The target, an NlpE N-terminal domain-containing protein from Moheibacter: MKILYFMLLLSSISFAQKQISLEEIPQNFDKKVTICDKIYGSYIIKSNGMTLLNVGKSYPDNPLTLAIFEKDLKNFSYIPADFLPEKSFCVTGKLILYKDKPEIILKSEKDIQIIENSQK

The starting binder, a nanobody (VHH): QVQLVESGGGLVQAGDSLRLSCAASGRTFSTDNIGWFRQALGKEREFVAVITGSLGRTYYTDSVKGRFTISRDNAKNTVYLQMNSLKPEDTAVYYCARMDDSRYRQYNEFIDHRYWGQGTQVTVSS

A model of the two together, with the target as the first chain:
Amino acid sequence: MKILYFMLLLSSISFAQKQISLEEIPQNFDKKVTICDKIYGSYIIKSNGMTLLNVGKSYPDNPLTLAIFEKDLKNFSYIPADFLPEKSFCVTGKLILYKDKPEIILKSEKDIQIIENSQK
Amino acid sequence: QVQLVESGGGLVQAGDSLRLSCAASGRTFSTDNIGWFRQALGKEREFVAVITGSLGRTYYTDSVKGRFTISRDNAKNTVYLQMNSLKPEDTAVYYCARMDDSRYRQYNEFIDHRYWGQGTQVTVSS
Repeated sequence: MKILYFMLLLSSISFAQKQISLEEIPQNFDKKVTICDKIYGSYIIKSNGMTLLNVGKSYPDNPLTLAIFEKDLKNFSYIPADFLPEKSFCVTGKLILYKDKPEIILKSEKDIQIIENSQK
Repeated sequence: QVQLVESGGGLVQAGDSLRLSCAASGRTFSTDNIGWFRQALGKEREFVAVITGSLGRTYYTDSVKGRFTISRDNAKNTVYLQMNSLKPEDTAVYYCARMDDSRYRQYNEFIDHRYWGQGTQVTVSS
């Protein structure tokens, strides 16, 4: 009775995208995943206006980079490079490998959710 | 532009080893990220392993970690997948491809521009 009750609860939880930890990134390339962590810094590339966000650690040791093309900045109600550092968040997107580093490209504010656990 | 050809598959028993080869014709691919993928009958193609061109880092899907080893021989313009301790669930057609590291192409996640060859069949009997 209790085992069946427990299994039904687990099946109802499984509707979301697979949430992974930063340590699980290498096993999940080419997959759409959800990653929750903290942004430690940002950088705007002068030559093309791209915004980079460092997840989990500061550059250059960050295990994940979020990248936003300049043309997609209009899809955010805030300036990502100014607003997102020090925020806790969840991102959903395809894990890619850019050169030697894991990356997720964001297209709009819908791809990232801010977690309000920093009210203290 | 780079044509990649898979070879080295076969029919083997559980516990056996095989080495797959991914050879390029034409321009060298020593700086490219080269990945191995596999497709079992009735399933979607899935990532297996990648070797990066810049630093030669390797990444593996969980189900093959510790059993498979990806390597590159730049002199032969070839990437290898050494598959040890093979299991029936490893049965699939194996493909190699460039993993496009261009952000523009990766931005369009619904269009896969990778050229897929014919692959090489690996069949592992129990």

At the starting site, the binder's CDR1 and CDR2 meet the target's K99–D100 loop and neighbouring L97, while its framework touches target Q27 and F29. CDR3 reaches target D30 and a largely hydrophobic surface including M50, F69, I96, Y98 and I105. Numbering is sequential along each chain and follows no antibody scheme. All structures and outcomes are computed rather than measured. Each mutant is built from, and compared with, the best design so far, called the incumbent.

## Mutant 1

Q: What is the expected affinity change for R103M?

A: A decrease. In CDR3, R103 lies against target M50, Y98 and I105 and forms a salt bridge with E103. Methionine cannot make that bridge, which may matter here, but the mutant has no reliable pose to inspect. The starting design remains the incumbent.

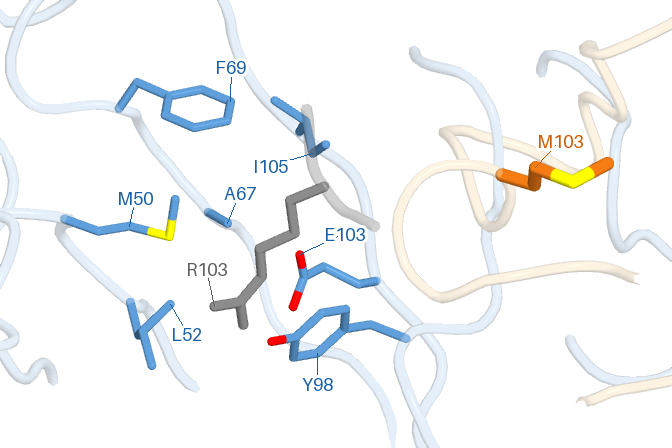
R103M overlaid on the starting pose, with the old side chain gray, the new one orange, and target residues including M50, Y98 and E103 blue. Only one of the repeated predictions is pictured each time, with dashes for its possible hydrogen bonds; only those that persist from model to model count as bonds in the text.

## Mutant 2

Q: Is L55K/D101Y/Y107K/N108G predicted to hold the target as well as the incumbent does?

A: Yes, and even better, so it becomes the incumbent. The pose shifts: Y101 settles on target I96, K55 stays against target D100 without the former backbone hydrogen bond, and binder D112 pairs with target K94. Position 107 gives up its contacts, while G108 only grazes target F69. An aromatic ring plausibly suits I96 better than aspartate does, but no substitution is isolated.

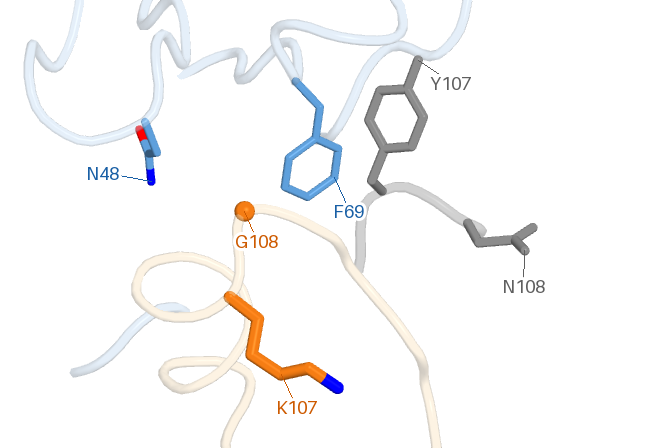
Y107K/N108G near target N48 and F69, with the old binder overlaid on the new pose.

## Mutant 3

Q: Does K55F/Y59I/Y101D/R114N rate as positive, negative or null for predicted affinity?

A: Strongly negative, most likely. It removes the rings resting on target P26, F29 and I96, along with R114's salt bridge to target D30. No dependable pose emerges, and any of these losses could contribute.

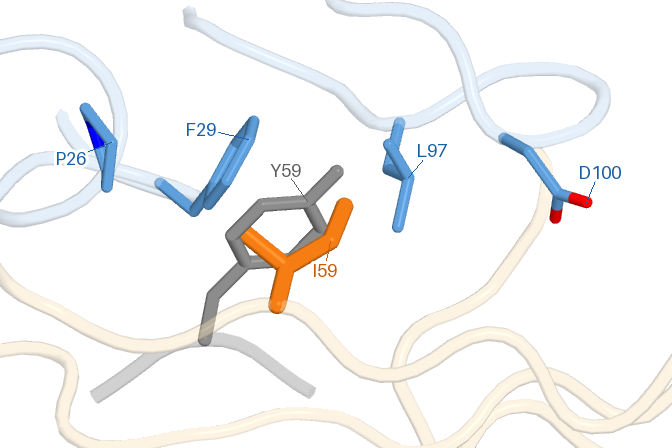
Y59I beside target P26, F29, L97 and D100.

## Mutant 4

Q: Is R103M/Y104D/R105F modelled as a stronger binder?

A: Yes, stronger, and it is carried forward. In a shifted pose, M103 takes over Y104's packing against target M50, F69, Y98 and I105, and F105 covers target N48, M50 and F69. Binder T52 and K55 let go of target D100. Unlike in mutant 1, R103 has no lasting contact to sacrifice, which, with the new neighbours, may explain why R103M fares differently.

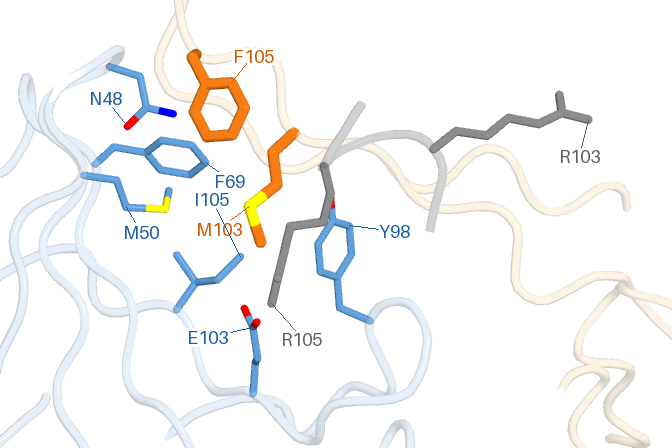
R103M/R105F near target N48, M50, F69 and Y98, with the old binder overlaid on the new pose.

## Mutant 5

Q: Is R57K/D112K predicted to be the better binder here?

A: Yes, predicted better, and both lysines are kept. Neither old residue has a stable contact. K57 merely brushes target D100, and K112 sits near the like charge of target K94, so their own contacts explain little. The benefit may be indirect: T52 and K55 return to target D100, and framework F47 gains target P26.

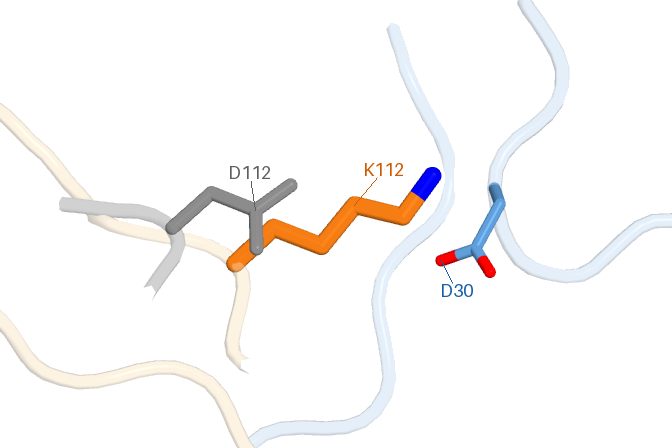
D112K beside target D30.

## Mutant 6

Q: If we swap in N33Y/G56P, does the predicted hold on the target change?

A: Yes, it weakens greatly. In CDR1, N33 hydrogen-bonds to the backbone of target K99, while G56 has no regular partner. Tyrosine may be too bulky and proline may strain CDR2, but without a credible pose neither idea can be checked.

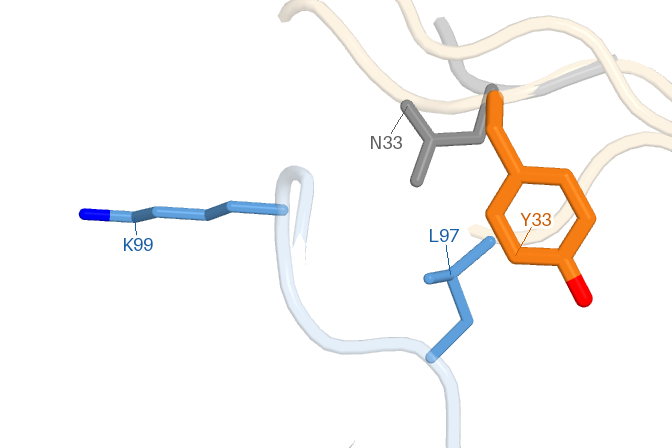
N33Y overlaid on the incumbent's pose, near target L97 and K99.

## Mutant 7

Q: What is the expected affinity change for R114N?

A: A large decrease. R114 forms a salt bridge with target D30, which the shorter, neutral asparagine scarcely reaches. Binder F110 gains packing on target F69 and Y98 without making up the loss. This lone substitution suggests that the charge pair is important.

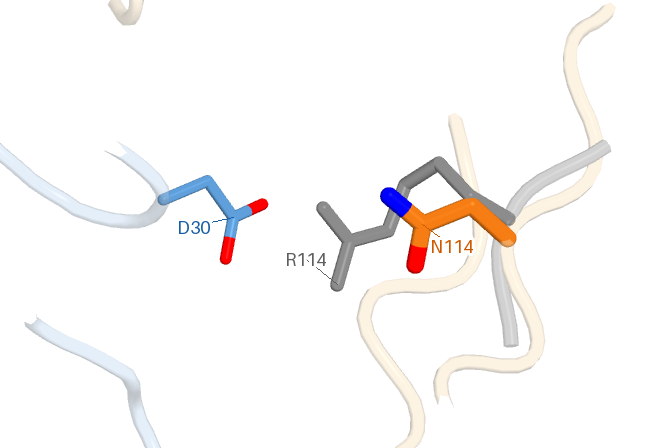
R114N beside target D30.

## Mutant 8

Q: Is N33I expected to hold the target as well as the incumbent does?

A: No, far less well. Isoleucine is close to asparagine in size but lacks the amide that bonds to target K99's backbone. The mutant cannot be placed reliably. Consistent with mutant 6, this position seems to need a compact polar side chain.

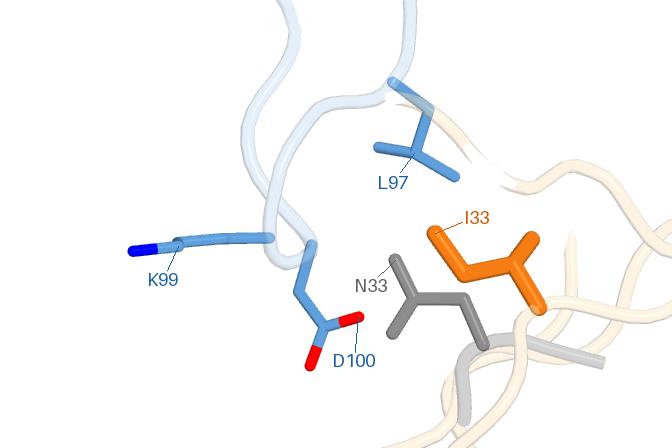
N33I near target L97, K99 and D100.

## Mutant 9

Q: Does F105W rate as positive, negative or null for computed affinity?

A: Negative, most likely. F105 rests against target N48, M50 and F69, whereas tryptophan finds no lasting contact, perhaps because its larger ring does not fit. Binder F110 again picks up target F69 and Y98, but the incumbent stands.

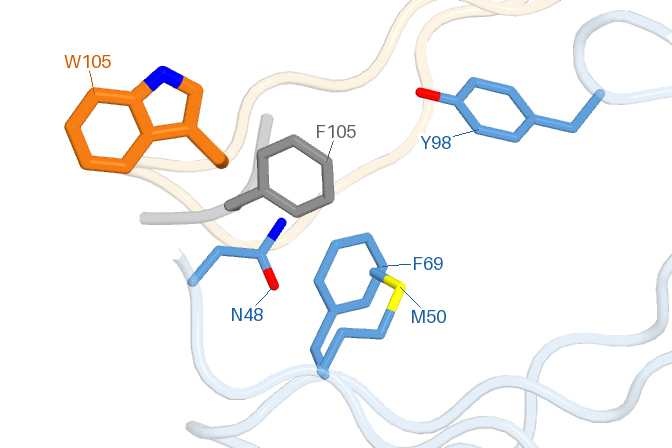
F105W near target N48, M50, F69 and Y98.

## Mutant 10

Q: Is D104F/G108D predicted to be a stronger binder?

A: No, a much weaker one, with no trustworthy pose. D104 only skims target F69, but G108's backbone hydrogen-bonds to target K107. Glycine allows backbone shapes that other residues resist, so replacing it may distort CDR3. Position 104 could also be responsible.

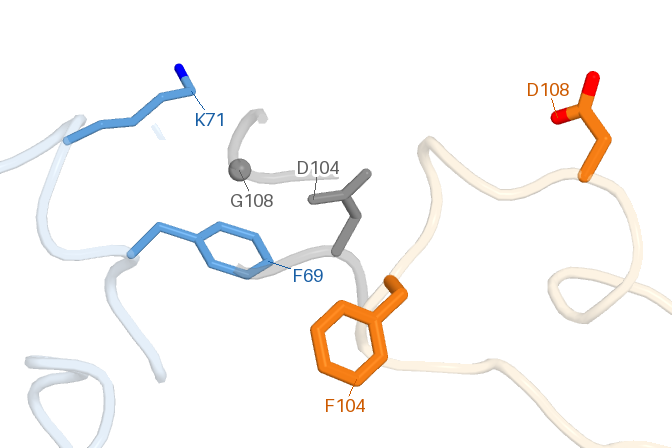
D104F/G108D overlaid on the incumbent's pose, near target F69 and K71.

## Mutant 11

Q: Is Y101T/E109R predicted to be the better binder here?

A: No, predicted far worse. Y101 both hydrogen-bonds to target D30 and leans on I96, a span probably too long for threonine. E109 hardly meets target F69, yet reversing its charge may matter too. The mutant's pose is uncertain.

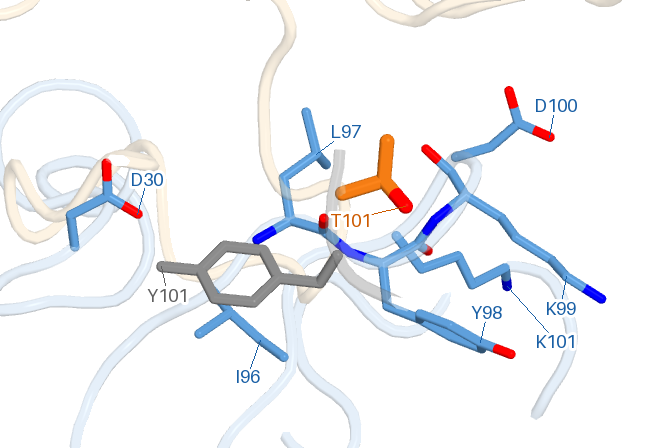
Y101T overlaid on the incumbent's pose, near target D30 and I96.

## Mutant 12

Q: If we swap in S54G/M103R/G108A/F110T, is the binder expected to hold on any differently?

A: Yes, it loses much of its hold. Gone are S54's hydrogen bond to target D100, G108's backbone bond to target K107, and F110's packing on target I96 and I105. Binder Y59 also loses contacts. R103 regains its salt bridge to target E103 and A108 meets target F69, apparently too little to offset losses across both loops.

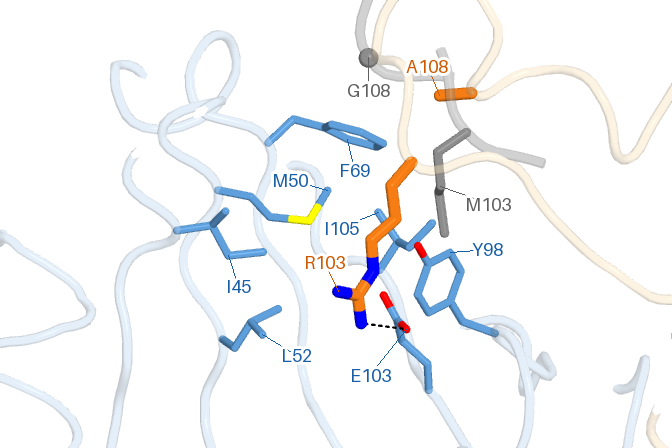
M103R/G108A near target M50, F69, Y98 and E103.

## Mutant 13

Q: What is the expected affinity change for Y101H/F110L?

A: A large decrease. Both new residues still touch target I96, and L110 keeps target I105, but H101 lacks tyrosine's hydrogen bond to target D30. Farther away, binder N33, F47 and V50 lose target K99, F29 and L97, respectively. Even conservative substitutions here seem able to unsettle the wider interface.

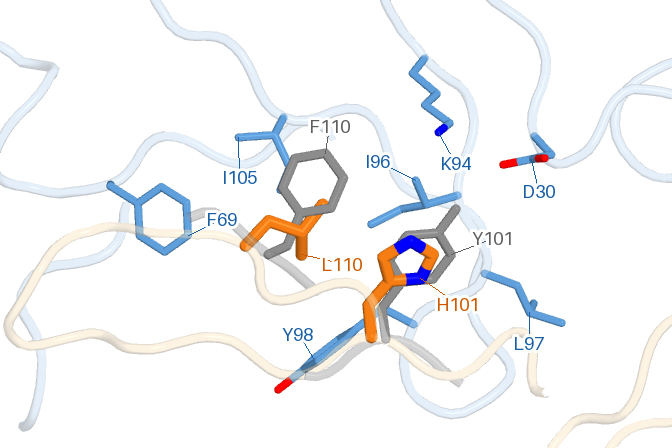
Y101H/F110L near target D30, I96 and I105.

## Mutant 14

Q: Is G108Y/F110A modelled as holding the target as well as before?

A: No, much less well, and no clear pose is found. Alanine removes the ring covering target I96 and I105, while tyrosine adds bulk where G108's backbone bonds to target K107. Either could be costly.

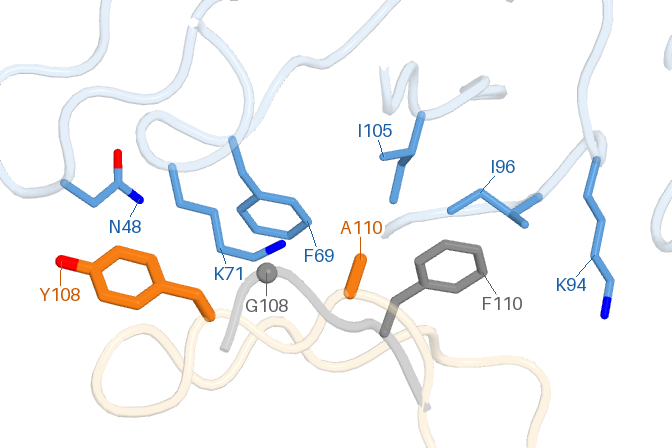
G108Y/F110A near target F69, I96 and I105.

## Mutant 15

Q: Does G56Y/Y101F rate as positive, negative or null for predicted affinity?

A: Strongly negative, most likely. F101 stays on target I96 but has no hydroxyl to offer target D30. Binder Y59 and G108 also lose their hydrogen bonds. This echoes mutant 13, although Y56, which forms no stable contact, might separately disturb CDR2.

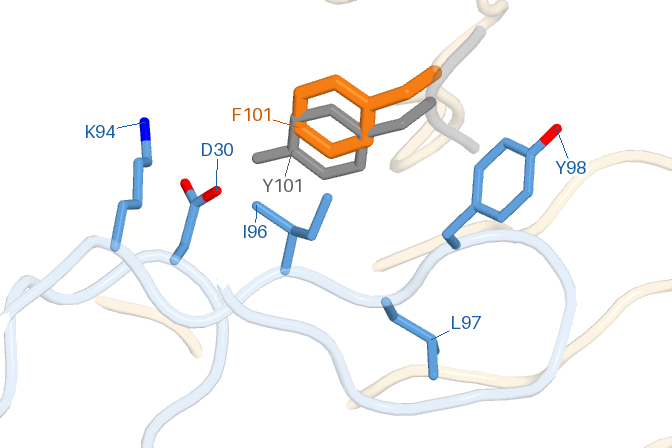
Y101F near target D30, K94 and I96.

## Mutant 16

Q: Is T52V/D104S computed to be a stronger binder?

A: No, it is far weaker, and its placement is unresolved. Valine mimics threonine's shape without the hydroxyl that bonds to target D100. That is a plausible cost, but D104 may have a role beyond its faint contact with target F69.

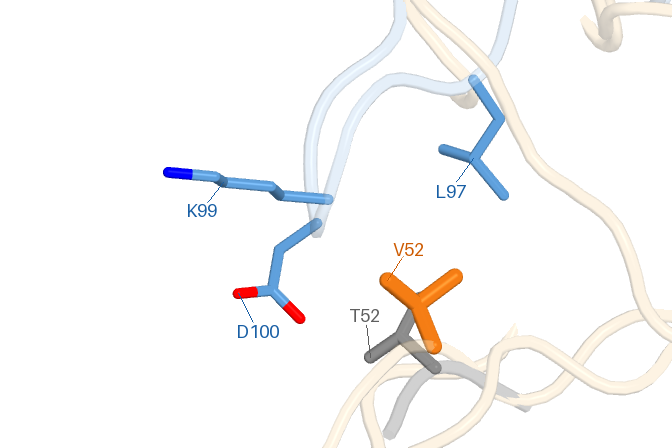
T52V overlaid on the incumbent's pose, near target L97, K99 and D100.

## Mutant 17

Q: Is Y101T/E109R/R114K predicted to be the better binder here?

A: No, predicted far worse, with no convincing pose. Y101 and R114, both partners of target D30, change together. Lysine preserves the positive charge, and since Y101T/E109R already fares badly, this says little about whether it could replace arginine.

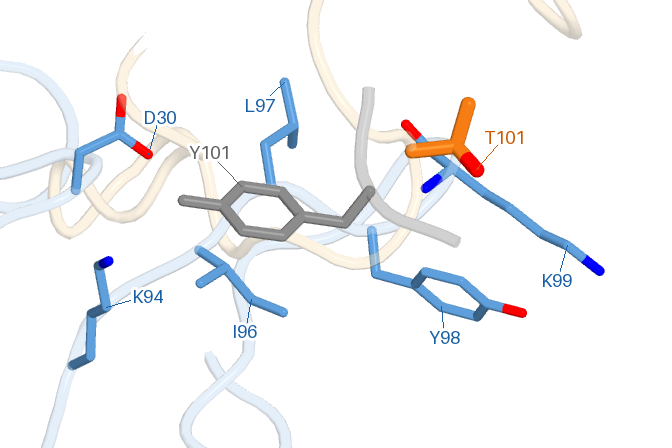
Y101T overlaid on the incumbent's pose, near target D30, K94 and I96.

## Mutant 18

Q: If we swap in F105V, does the predicted hold on the target change?

A: Yes, it improves, and this mutant becomes the incumbent. V105 keeps target N48 but releases M50 and F69, while binder F110 extends onto target F69 and Y98. F110 makes the same gains in mutants 7 and 9, so they cannot be the whole explanation. A smaller side chain may let F110 settle while retaining its own contact.

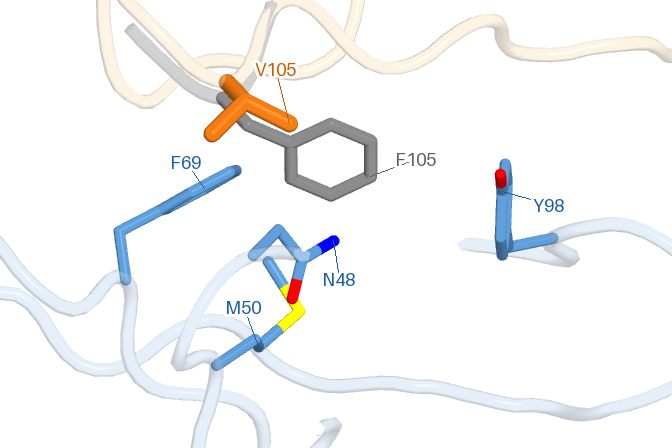
F105V near target N48, M50, F69 and Y98.

## What the target wants

Mutant 18 is the best design overall, with a confidently modelled interface and far better predicted binding than the start. It carries L55K/R57K/D101Y/R103M/Y104D/R105V/Y107K/N108G/D112K.

Its sequence: QVQLVESGGGLVQAGDSLRLSCAASGRTFSTDNIGWFRQALGKEREFVAVITGSKGKTYYTDSVKGRFTISRDNAKNTVYLQMNSLKPEDTAVYYCARMDYSMDVQKGEFIKHRYWGQGTQVTVSS

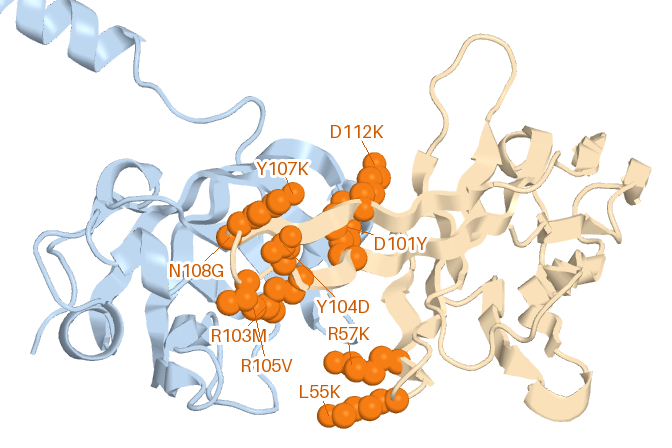
The whole final complex, with the target pale blue, the binder pale orange, and side chains that differ from the start as orange spheres.

Around the target's K99–D100 loop, the predictions favor compact hydrogen-bonding residues: binder N33, T52 and S54, flanked by K55 and K57. Nearby, binder F47, V50 and Y59 supply hydrophobic cover for target P26, F29 and L97.

At target D30, they favor positive charge and a hydrogen-bond donor. Binder R114 and K112 both form salt bridges there in the final model, and Y101 offers its hydroxyl while its ring rests on target I96.

Across target M50, F69, I96, Y98 and I105, they favor hydrophobic M103 and aromatic F110, with a modestly sized V105 beside target N48 and glycine at 108 bonding through its backbone to target K107. Methionine at 103 is favored only within the remodelled CDR3.

Single substitutions argue most directly against isoleucine at 33, asparagine at 114 and tryptophan at 105. Combined substitutions suggest, less certainly, avoiding loss of the hydroxyls at 52, 54 and 101, replacement of the glycines at 56 and 108, or a smaller residue at 110.